User: What surface does this minibinder cover on its target, a Bro-N domain-containing protein from Eubacteriales?

Target, possibly a single domain: MDGIKTFTNKEFGTVRTIVKDGEPWFVGKDVAEILGYERTTKVISERIDDDDKFMVSSKTQSQFGIELGQRGGWLINESGLYSLILGSKLPKAKTFKR

Starting binder: MEENFDLKKLIKIGREQEDPEKFRKMLEEYMKYFKEKIKETEEKIKKSKSKKERRRLRKRLIRLEFYLLVVEYFFGEYLPALNFFLDIILNQ

Co-folded model of the target and the binder:
């Protein structure tokens, strides 16, 4: 089982990552929940570019060594990660103004 | 100014804080640089006639905006969730 890493922080929770095609990919729901998005699957589907996300079905998730539930879930790459972080620039998530 | 930006190196330097005044000056230069590059990239998107080129430029814009966010974070703004994501980025 190659490339699975789990990062845990006591305050924020856990982010699961994998290596896919030699690049890091992140479980989108894990990232979006930490950032405070309410409708995590919807925001990833609507805001993340097709090149930056990958749907893993319930049928294929064992190939990646990751459990995403009966309906599967989105993986996002680094650009997708940046996009979610930037999109969470609500006043409570970012306070720096210069 | 150097145009070779390395995100992981910036994060490590910022956390080590061996020379705070030199680091602050470096952050000021990067902040100016990234703001200029963001503006330039936005102008290129407006002038581009290629849908494929605009898509590439928008991805570059996302990356530049994230780099600016990290620079602003080290300049004095504490963003706890961002620090966790920087840990993840360093360990990829």
């Amino acid at each position: 089982m190659d490339g699975i890493k789990t990062f845990t922080n006591k305050e924020f929770g856990t982010v699961r990552t994998i290596v896919k095609d030699g690049e890091p990919w992140f479980v989108g729901k894990d990232v979006a929940e930490i950032l405070g998005y309410e409708r995590t699957t919807k925001v990833i589907s609507e805001r993340i570019d097709d090149d930056d996300k990958f749907m893993v079905s319930s049928k294929t998730q064992s190939q990646f060594g990751i459990e995403l539930g009966q309906r599967g879930g989105w993986l996002i790459n680094e650009s997708g990660l940046y996009s979610l972080i930037l999109g969470s620039k609500l006043p409570k998530a970012k306070t720096f103004k210069r | 100014m150097e145009e070779n930006f390395d995100l992981k190196k910036l994060i490590k330097i910022g956390r080590e804080q061996e020379d705070p005044e030199k680091f602050r000056k470096m952050l000021e230069e990067y902040m100016k640089y990234f703001k200029e590059k963001i503006k330039e990239t936005e102008e290129k998107i407006k002038k581009s006639k290629s849908k494929k080129e605009r898509r590439r430029l928008r991805k570059r814009l996302i990356r530049l905006e994230f780099y600016l966010l990290v620079v602003e974070y080290f300049f004095g703004e504490y963003l706890p969730a961002l620090n966790f994501f920087l840990d993840i980025i360093l360990n990829q």

Reply: It covers a mostly hydrophobic surface with an acidic edge. Binder helix 4 lies against target strand residues F7, F12, V15 and F26 and helical residues including I34, L35 and I85. Helix 3 covers target Y82 and L86 and reaches the acidic D49, D51 and D52. All structures and outcomes here are computed, with no experiment behind them.

User: Each round mutates the best binder so far, the parent sequence. Could P80->V cost it some grip?

Reply: Yes, the predicted grip loosens sharply. Binder P80, at the start of helix 4, rests against target F12, while the valine variant cannot be placed reliably. Proline often suits a helix's first turn, so it may help position this one.

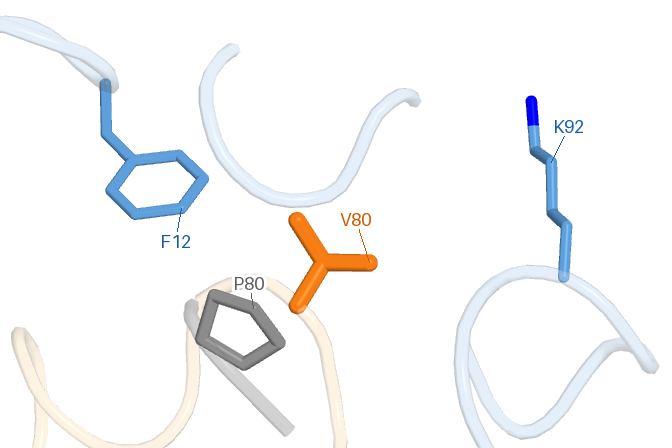
P80->V is overlaid on the earlier pose near target F12 and K92, with the old side chain gray, the new one orange and target residues blue. In every panel, a dashed line is a polar contact in that particular model; a bond that most other predictions lack is treated as absent in the text.

User: Does F75->Y improve binding over the parent sequence?

Reply: No, predicted binding declines steeply. Binder F75, in helix 3, has no consistent target contact, yet adding a hydroxyl leaves the binder's placement uncertain. The contacts do not explain why.

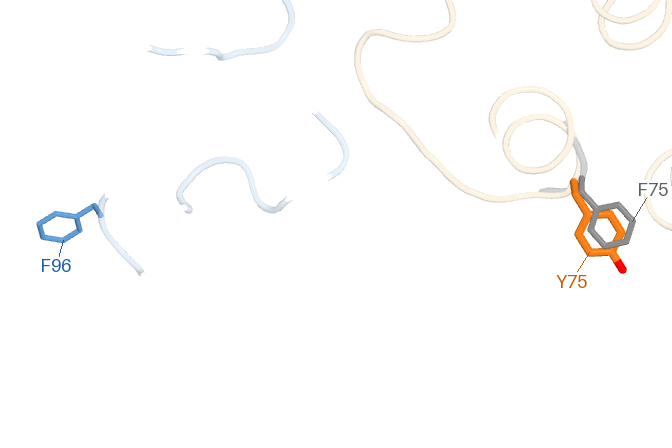
F75->Y is shown with target F96.

User: I need a binder at least as good as the parent sequence. Does E72->P clear that bar?

Reply: No, it is predicted to fall far short. Binder E72 has no regular partner on the target, and proline only grazes target K94. Within helix 3, proline removes a backbone hydrogen bond and may distort the helix.

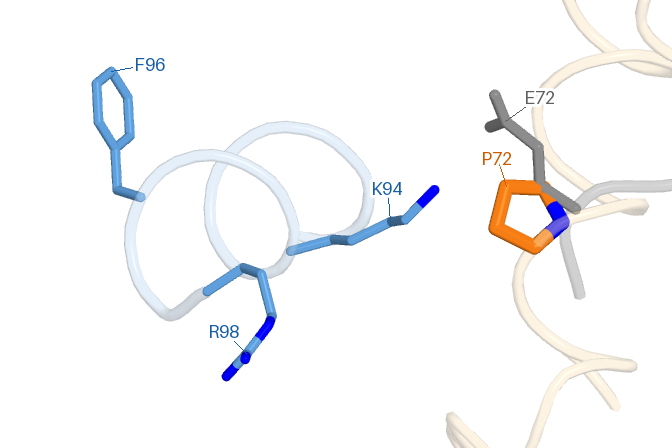
E72->P is shown with target K94, F96 and R98.

User: Could E72->V weaken the hold?

Reply: Yes, the modelled hold is much weaker, even though the valine and binder L68 both gain contact with target F96. Valine and proline each favor helices less than glutamate does, and each removes its charge, so either property could matter here.

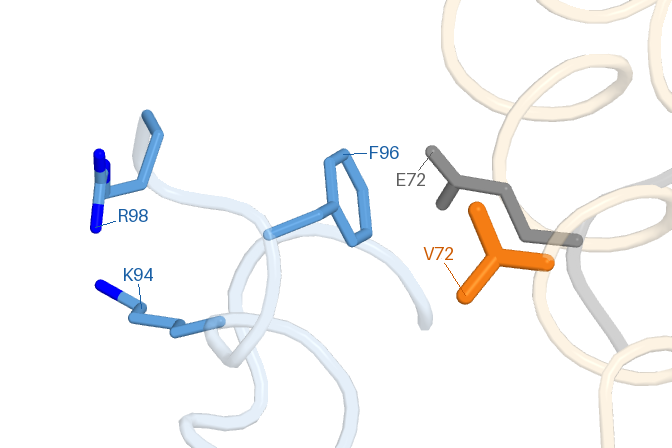
E72->V is shown with target K94, F96 and R98.

User: Is binding better with E65->I?

Reply: No, computed binding is far worse. Isoleucine in helix 3 touches target L86, as the glutamate does. Binder L79 gains target K89 and binder I89 gains target L81, but binder P80 loses target F12. That suggests an unfavorable shift in how helix 4 sits.

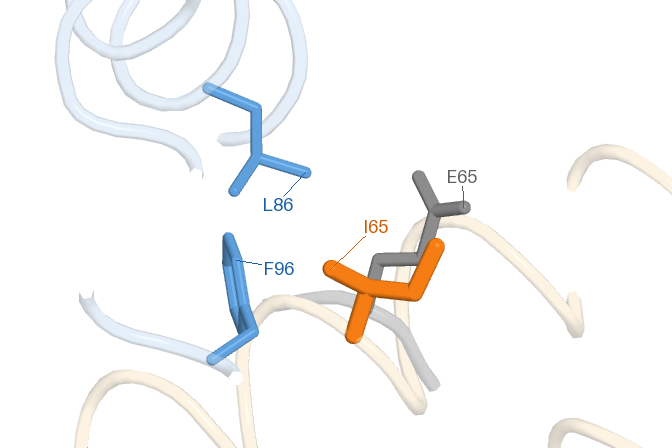
E65->I is shown with target L86 and F96.

User: Does K35->D + P80->V + Q92->Y at least match the parent sequence?

Reply: No, the prediction puts it far below, with no dependable binding arrangement. In the parent sequence, K35 in helix 2 has no stable target contact, P80 meets target F12, and the terminal Q92 meets target P24 and F26. P80->V is very damaging alone and could account for this, leaving the other mutations' effects unknown.

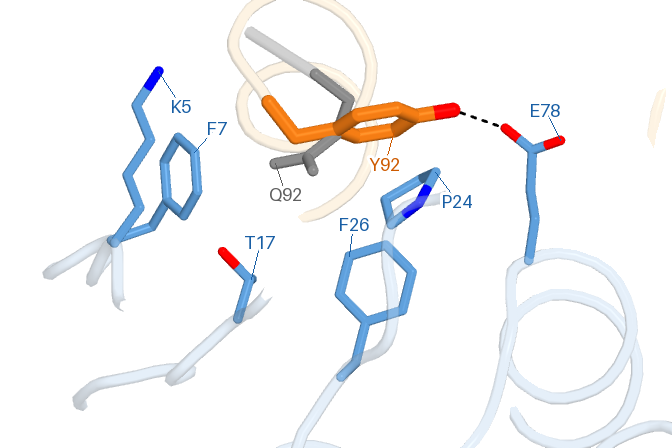
Q92->Y is shown with target residues including F7, P24 and F26.

User: Could L69->I loosen the grip?

Reply: Yes, the predicted grip loosens. Both side chains reach target L86 from helix 3, and the variant adds contacts from binder I62 to target L86 and binder Q92 to target F7. These do not explain the decline, though isoleucine's branching near the backbone may suit the helix less.

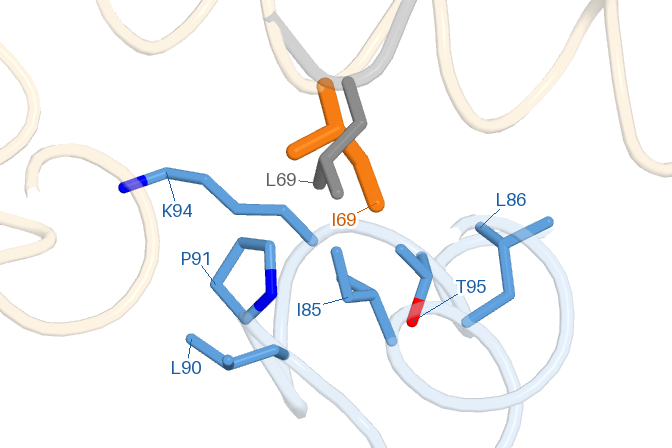
L69->I is shown with target residues including I85, L86 and L90.

User: Does E77->I bind better than the parent sequence?

Reply: No, it is expected to bind worse. Binder E77, in the loop before helix 4, lies against target T95 and F96 and hydrogen bonds to the F96 backbone. Isoleucine keeps none of this, which probably explains the drop. Binder Q92 also loses target F26 while gaining a hydrogen bond to target E78.

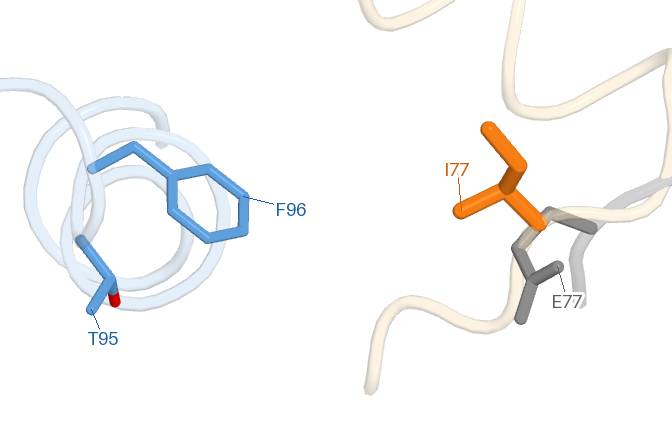
E77->I is shown with target T95 and F96.

User: Does F85->S meet the standard of the parent sequence?

Reply: No, it is predicted to miss by a wide margin. Binder F85 projects from helix 4 into a pocket of target V31, I34, L35, L81 and I85. With serine, no convincing complex emerges. A small polar side chain presumably leaves that hydrophobic pocket unfilled.

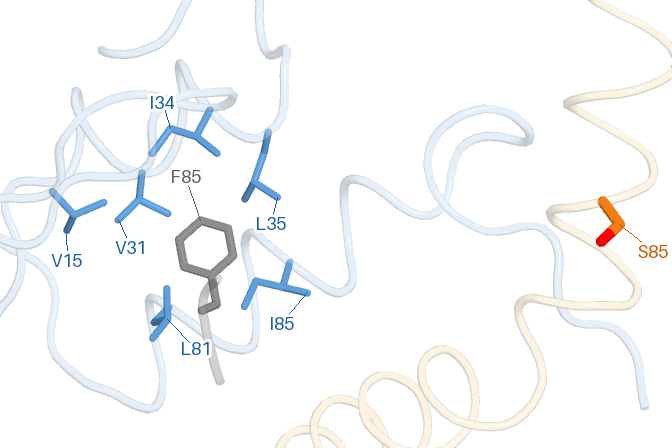
F85->S is overlaid on the earlier pose among target V15, V31, I34, L35, L81 and I85.

User: Could E65->K + L69->R + A81->F cost some grip?

Reply: Yes, the computed grip is far looser, and the binder's position becomes uncertain. In the parent sequence, E65 and L69 touch target L86, and A81 in helix 4 touches target F12. Positive charges beside a leucine or crowding by the new ring could be responsible, but this round cannot separate them.

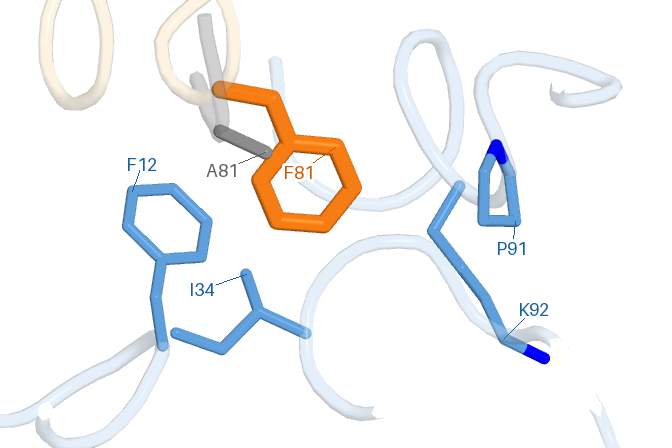
A81->F is shown with target F12, I34, P91 and K92.

User: Does M31->Y improve binding?

Reply: Yes, predicted binding improves, and M31->Y joins the parent sequence. Neither side chain at this helix 2 position keeps contact with the target, so any benefit is probably indirect, perhaps through the binder's own packing.

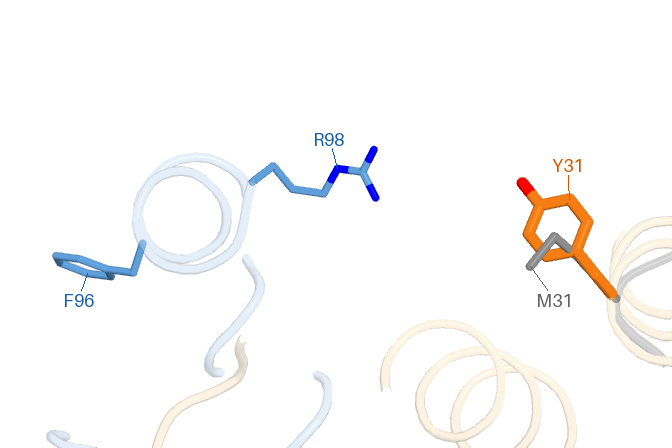
M31->Y is shown with target F96 and R98.

User: Does Q92->W clear the new bar?

Reply: Yes, it roughly matches it in the prediction, though the parent sequence keeps Q92. At the binder's tip, tryptophan retains target P24 and F26 and adds target F7, while binder N91 loses that same F7. The larger ring seems to trade one contact for another.

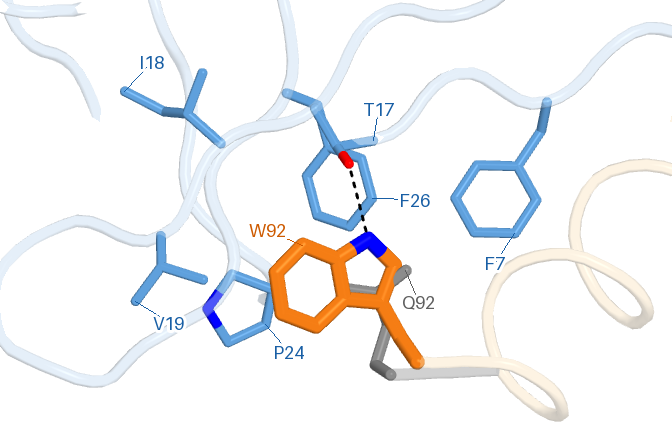
Q92->W is shown with target residues including F7, P24 and F26.

User: Could S48->T + F75->K + A81->Q weaken the hold?

Reply: No, the modelled hold tightens, and all three are carried forward. Binder Q81 keeps alanine's contact with target F12 and extends to target I34 and L90, although binder Q92 loses target F26. Binder positions 48, in a loop, and 75 have no lasting target contact before or after. Glutamine's reach is a plausible contributor, but no mutation is isolated here.

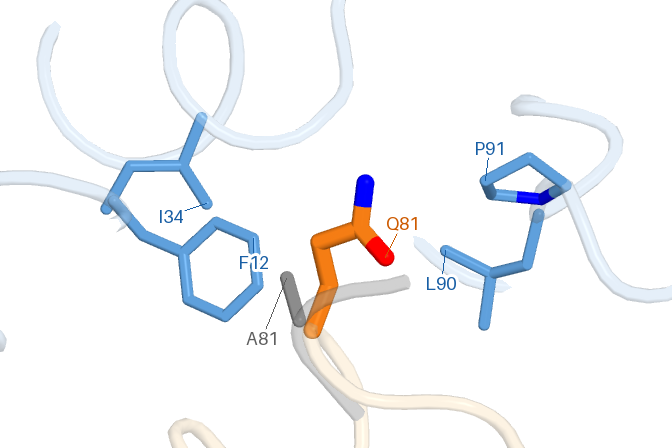
A81->Q is shown with target F12, I34, L90 and P91.

User: Compared with that parent sequence, does L79->D improve binding?

Reply: Yes, computed binding improves, and the mutation is kept. Binder L79, in the loop before helix 4, leans on target K92, whereas aspartate forms a salt bridge with target K89. Binder L69 also gains target K89, and binder Q81 touches target L35 and hydrogen bonds to the target I34 backbone. A negative charge appears to suit this lysine-bearing edge and may settle its neighbors.

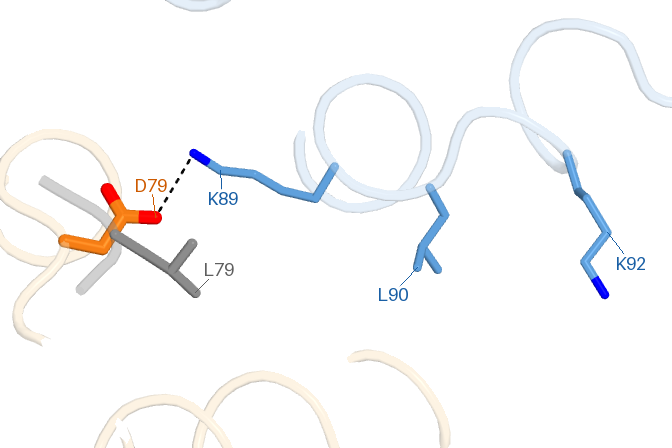
L79->D is shown with target K89, L90 and K92.

User: Is R55->E at least as good as the updated parent sequence?

Reply: Yes, it is predicted to be about equal, and R55 stays. Binder R55, in helix 3, forms salt bridges with target D49 and D51, and glutamate puts a like charge beside them. That the reversal makes so little difference suggests these pairs contribute little, perhaps because water screens them.

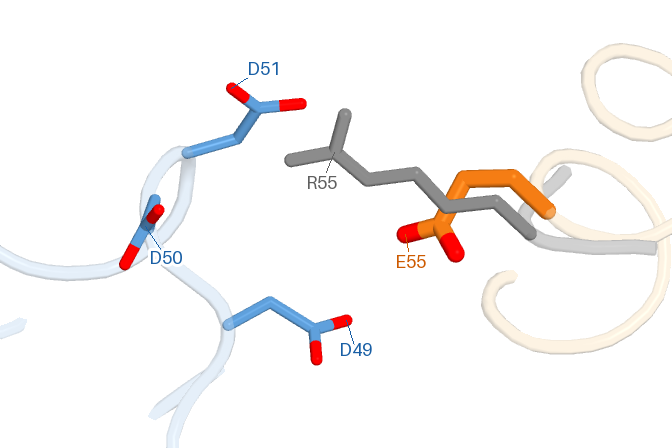
R55->E is shown with target D49, D50 and D51.

User: Could F85->Y cost the binder some grip?

Reply: Yes, the predicted grip loosens. Tyrosine keeps target L35 and I85 but loses target V31, I34 and L81. Binder F84 also loses target I34, and binder Q81 loses a hydrogen bond to target K89. As with serine, a hydroxyl seems poorly suited to this nonpolar pocket.

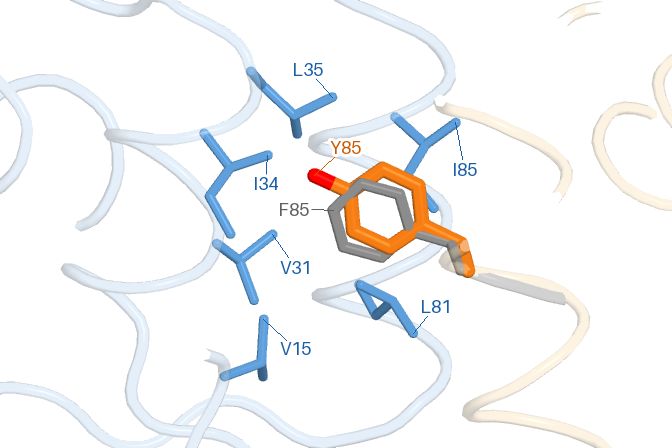
F85->Y is shown among target V15, V31, I34, L35, L81 and I85.

User: Does F66->V improve on the parent sequence?

Reply: No, modelled binding declines. Binder F66, in helix 3, spans target Y82, I85 and L86, and valine no longer reaches I85. Target L86 loses binder L69 and gains binder I62, while binder I89 gains target Y82. This rearrangement apparently cannot replace the ring.

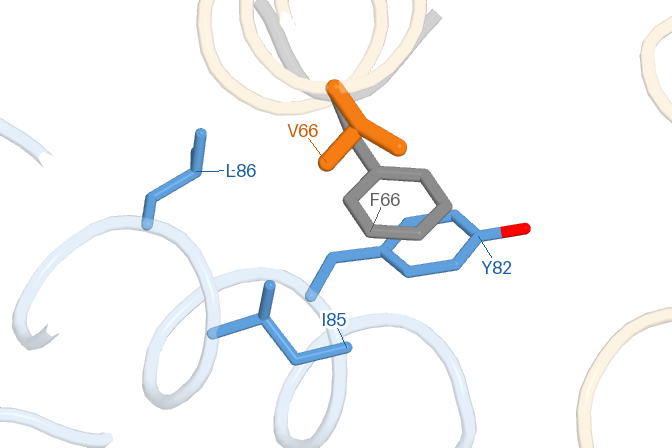
F66->V is shown with target Y82, I85 and L86.

User: Does R55->Y measure up to the parent sequence?

Reply: Yes, predicted binding is on a par, so the parent sequence is unchanged. In place of arginine's salt bridges, tyrosine rests on target D49 and hydrogen bonds to target D51, which also gains a salt bridge from binder K59. Position 55 again looks tolerant.

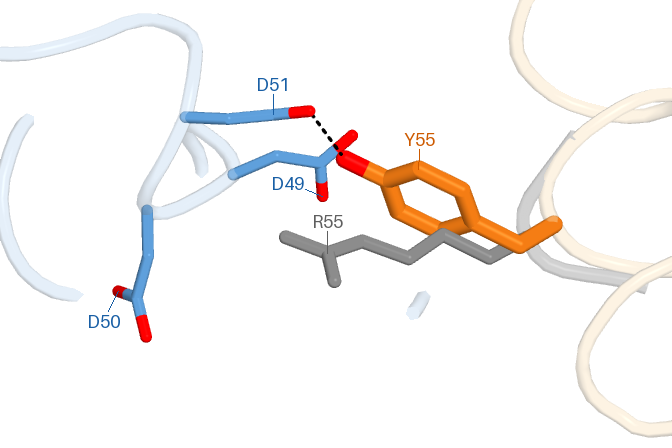
R55->Y is shown with target D49, D50 and D51.

User: Which design is best overall?

Reply: The one carrying M31->Y + S48->T + F75->K + L79->D + A81->Q. It is predicted to bind far better than the start, with a confidently modelled interface.

Its sequence: MEENFDLKKLIKIGREQEDPEKFRKMLEEYYKYFKEKIKETEEKIKKTKSKKERRRLRKRLIRLEFYLLVVEYFKGEYDPQLNFFLDIILNQ

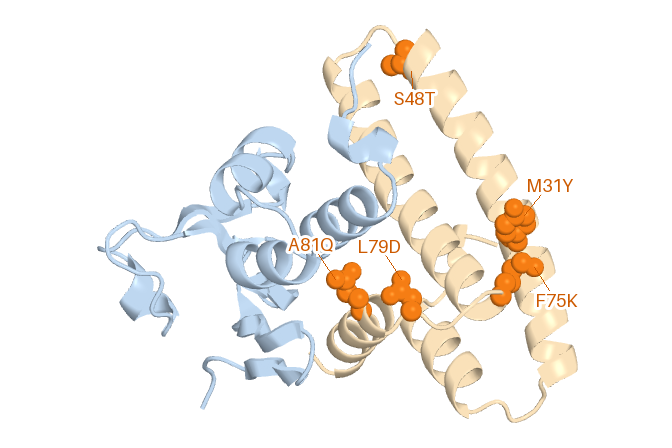
The final complex shows the target in pale blue and the binder in pale orange, with side chains that differ from the start as orange spheres.

User: What does this target want from a binder?

Reply: The predictions favor a hydrophobic center with polar partners at its rim. Phenylalanine is preferred at binder position 85, in the pocket around target V31, I34 and L35, and at position 66, across target Y82, I85 and L86. Binder F84 and I88 cover the target's strands, though neither is varied here.

At the rim, they favor glutamate at binder position 77 and aspartate at 79, the latter pairing with target K89. Glutamine at 81 offers reach and hydrogen bonds, with its benefit seen only alongside binder T48 and K75. Tyrosine at 31 appears to help indirectly. Binder position 55 accepts glutamate or tyrosine, and 92 accepts tryptophan, without clear gain.

The predictions argue against serine or tyrosine at binder position 85, valine at 66 and tyrosine at 75. They also favor keeping binder E65, L69, E72 and P80. The isoleucine, valine or proline replacements tried at those positions all lower predicted binding, even when they add contacts.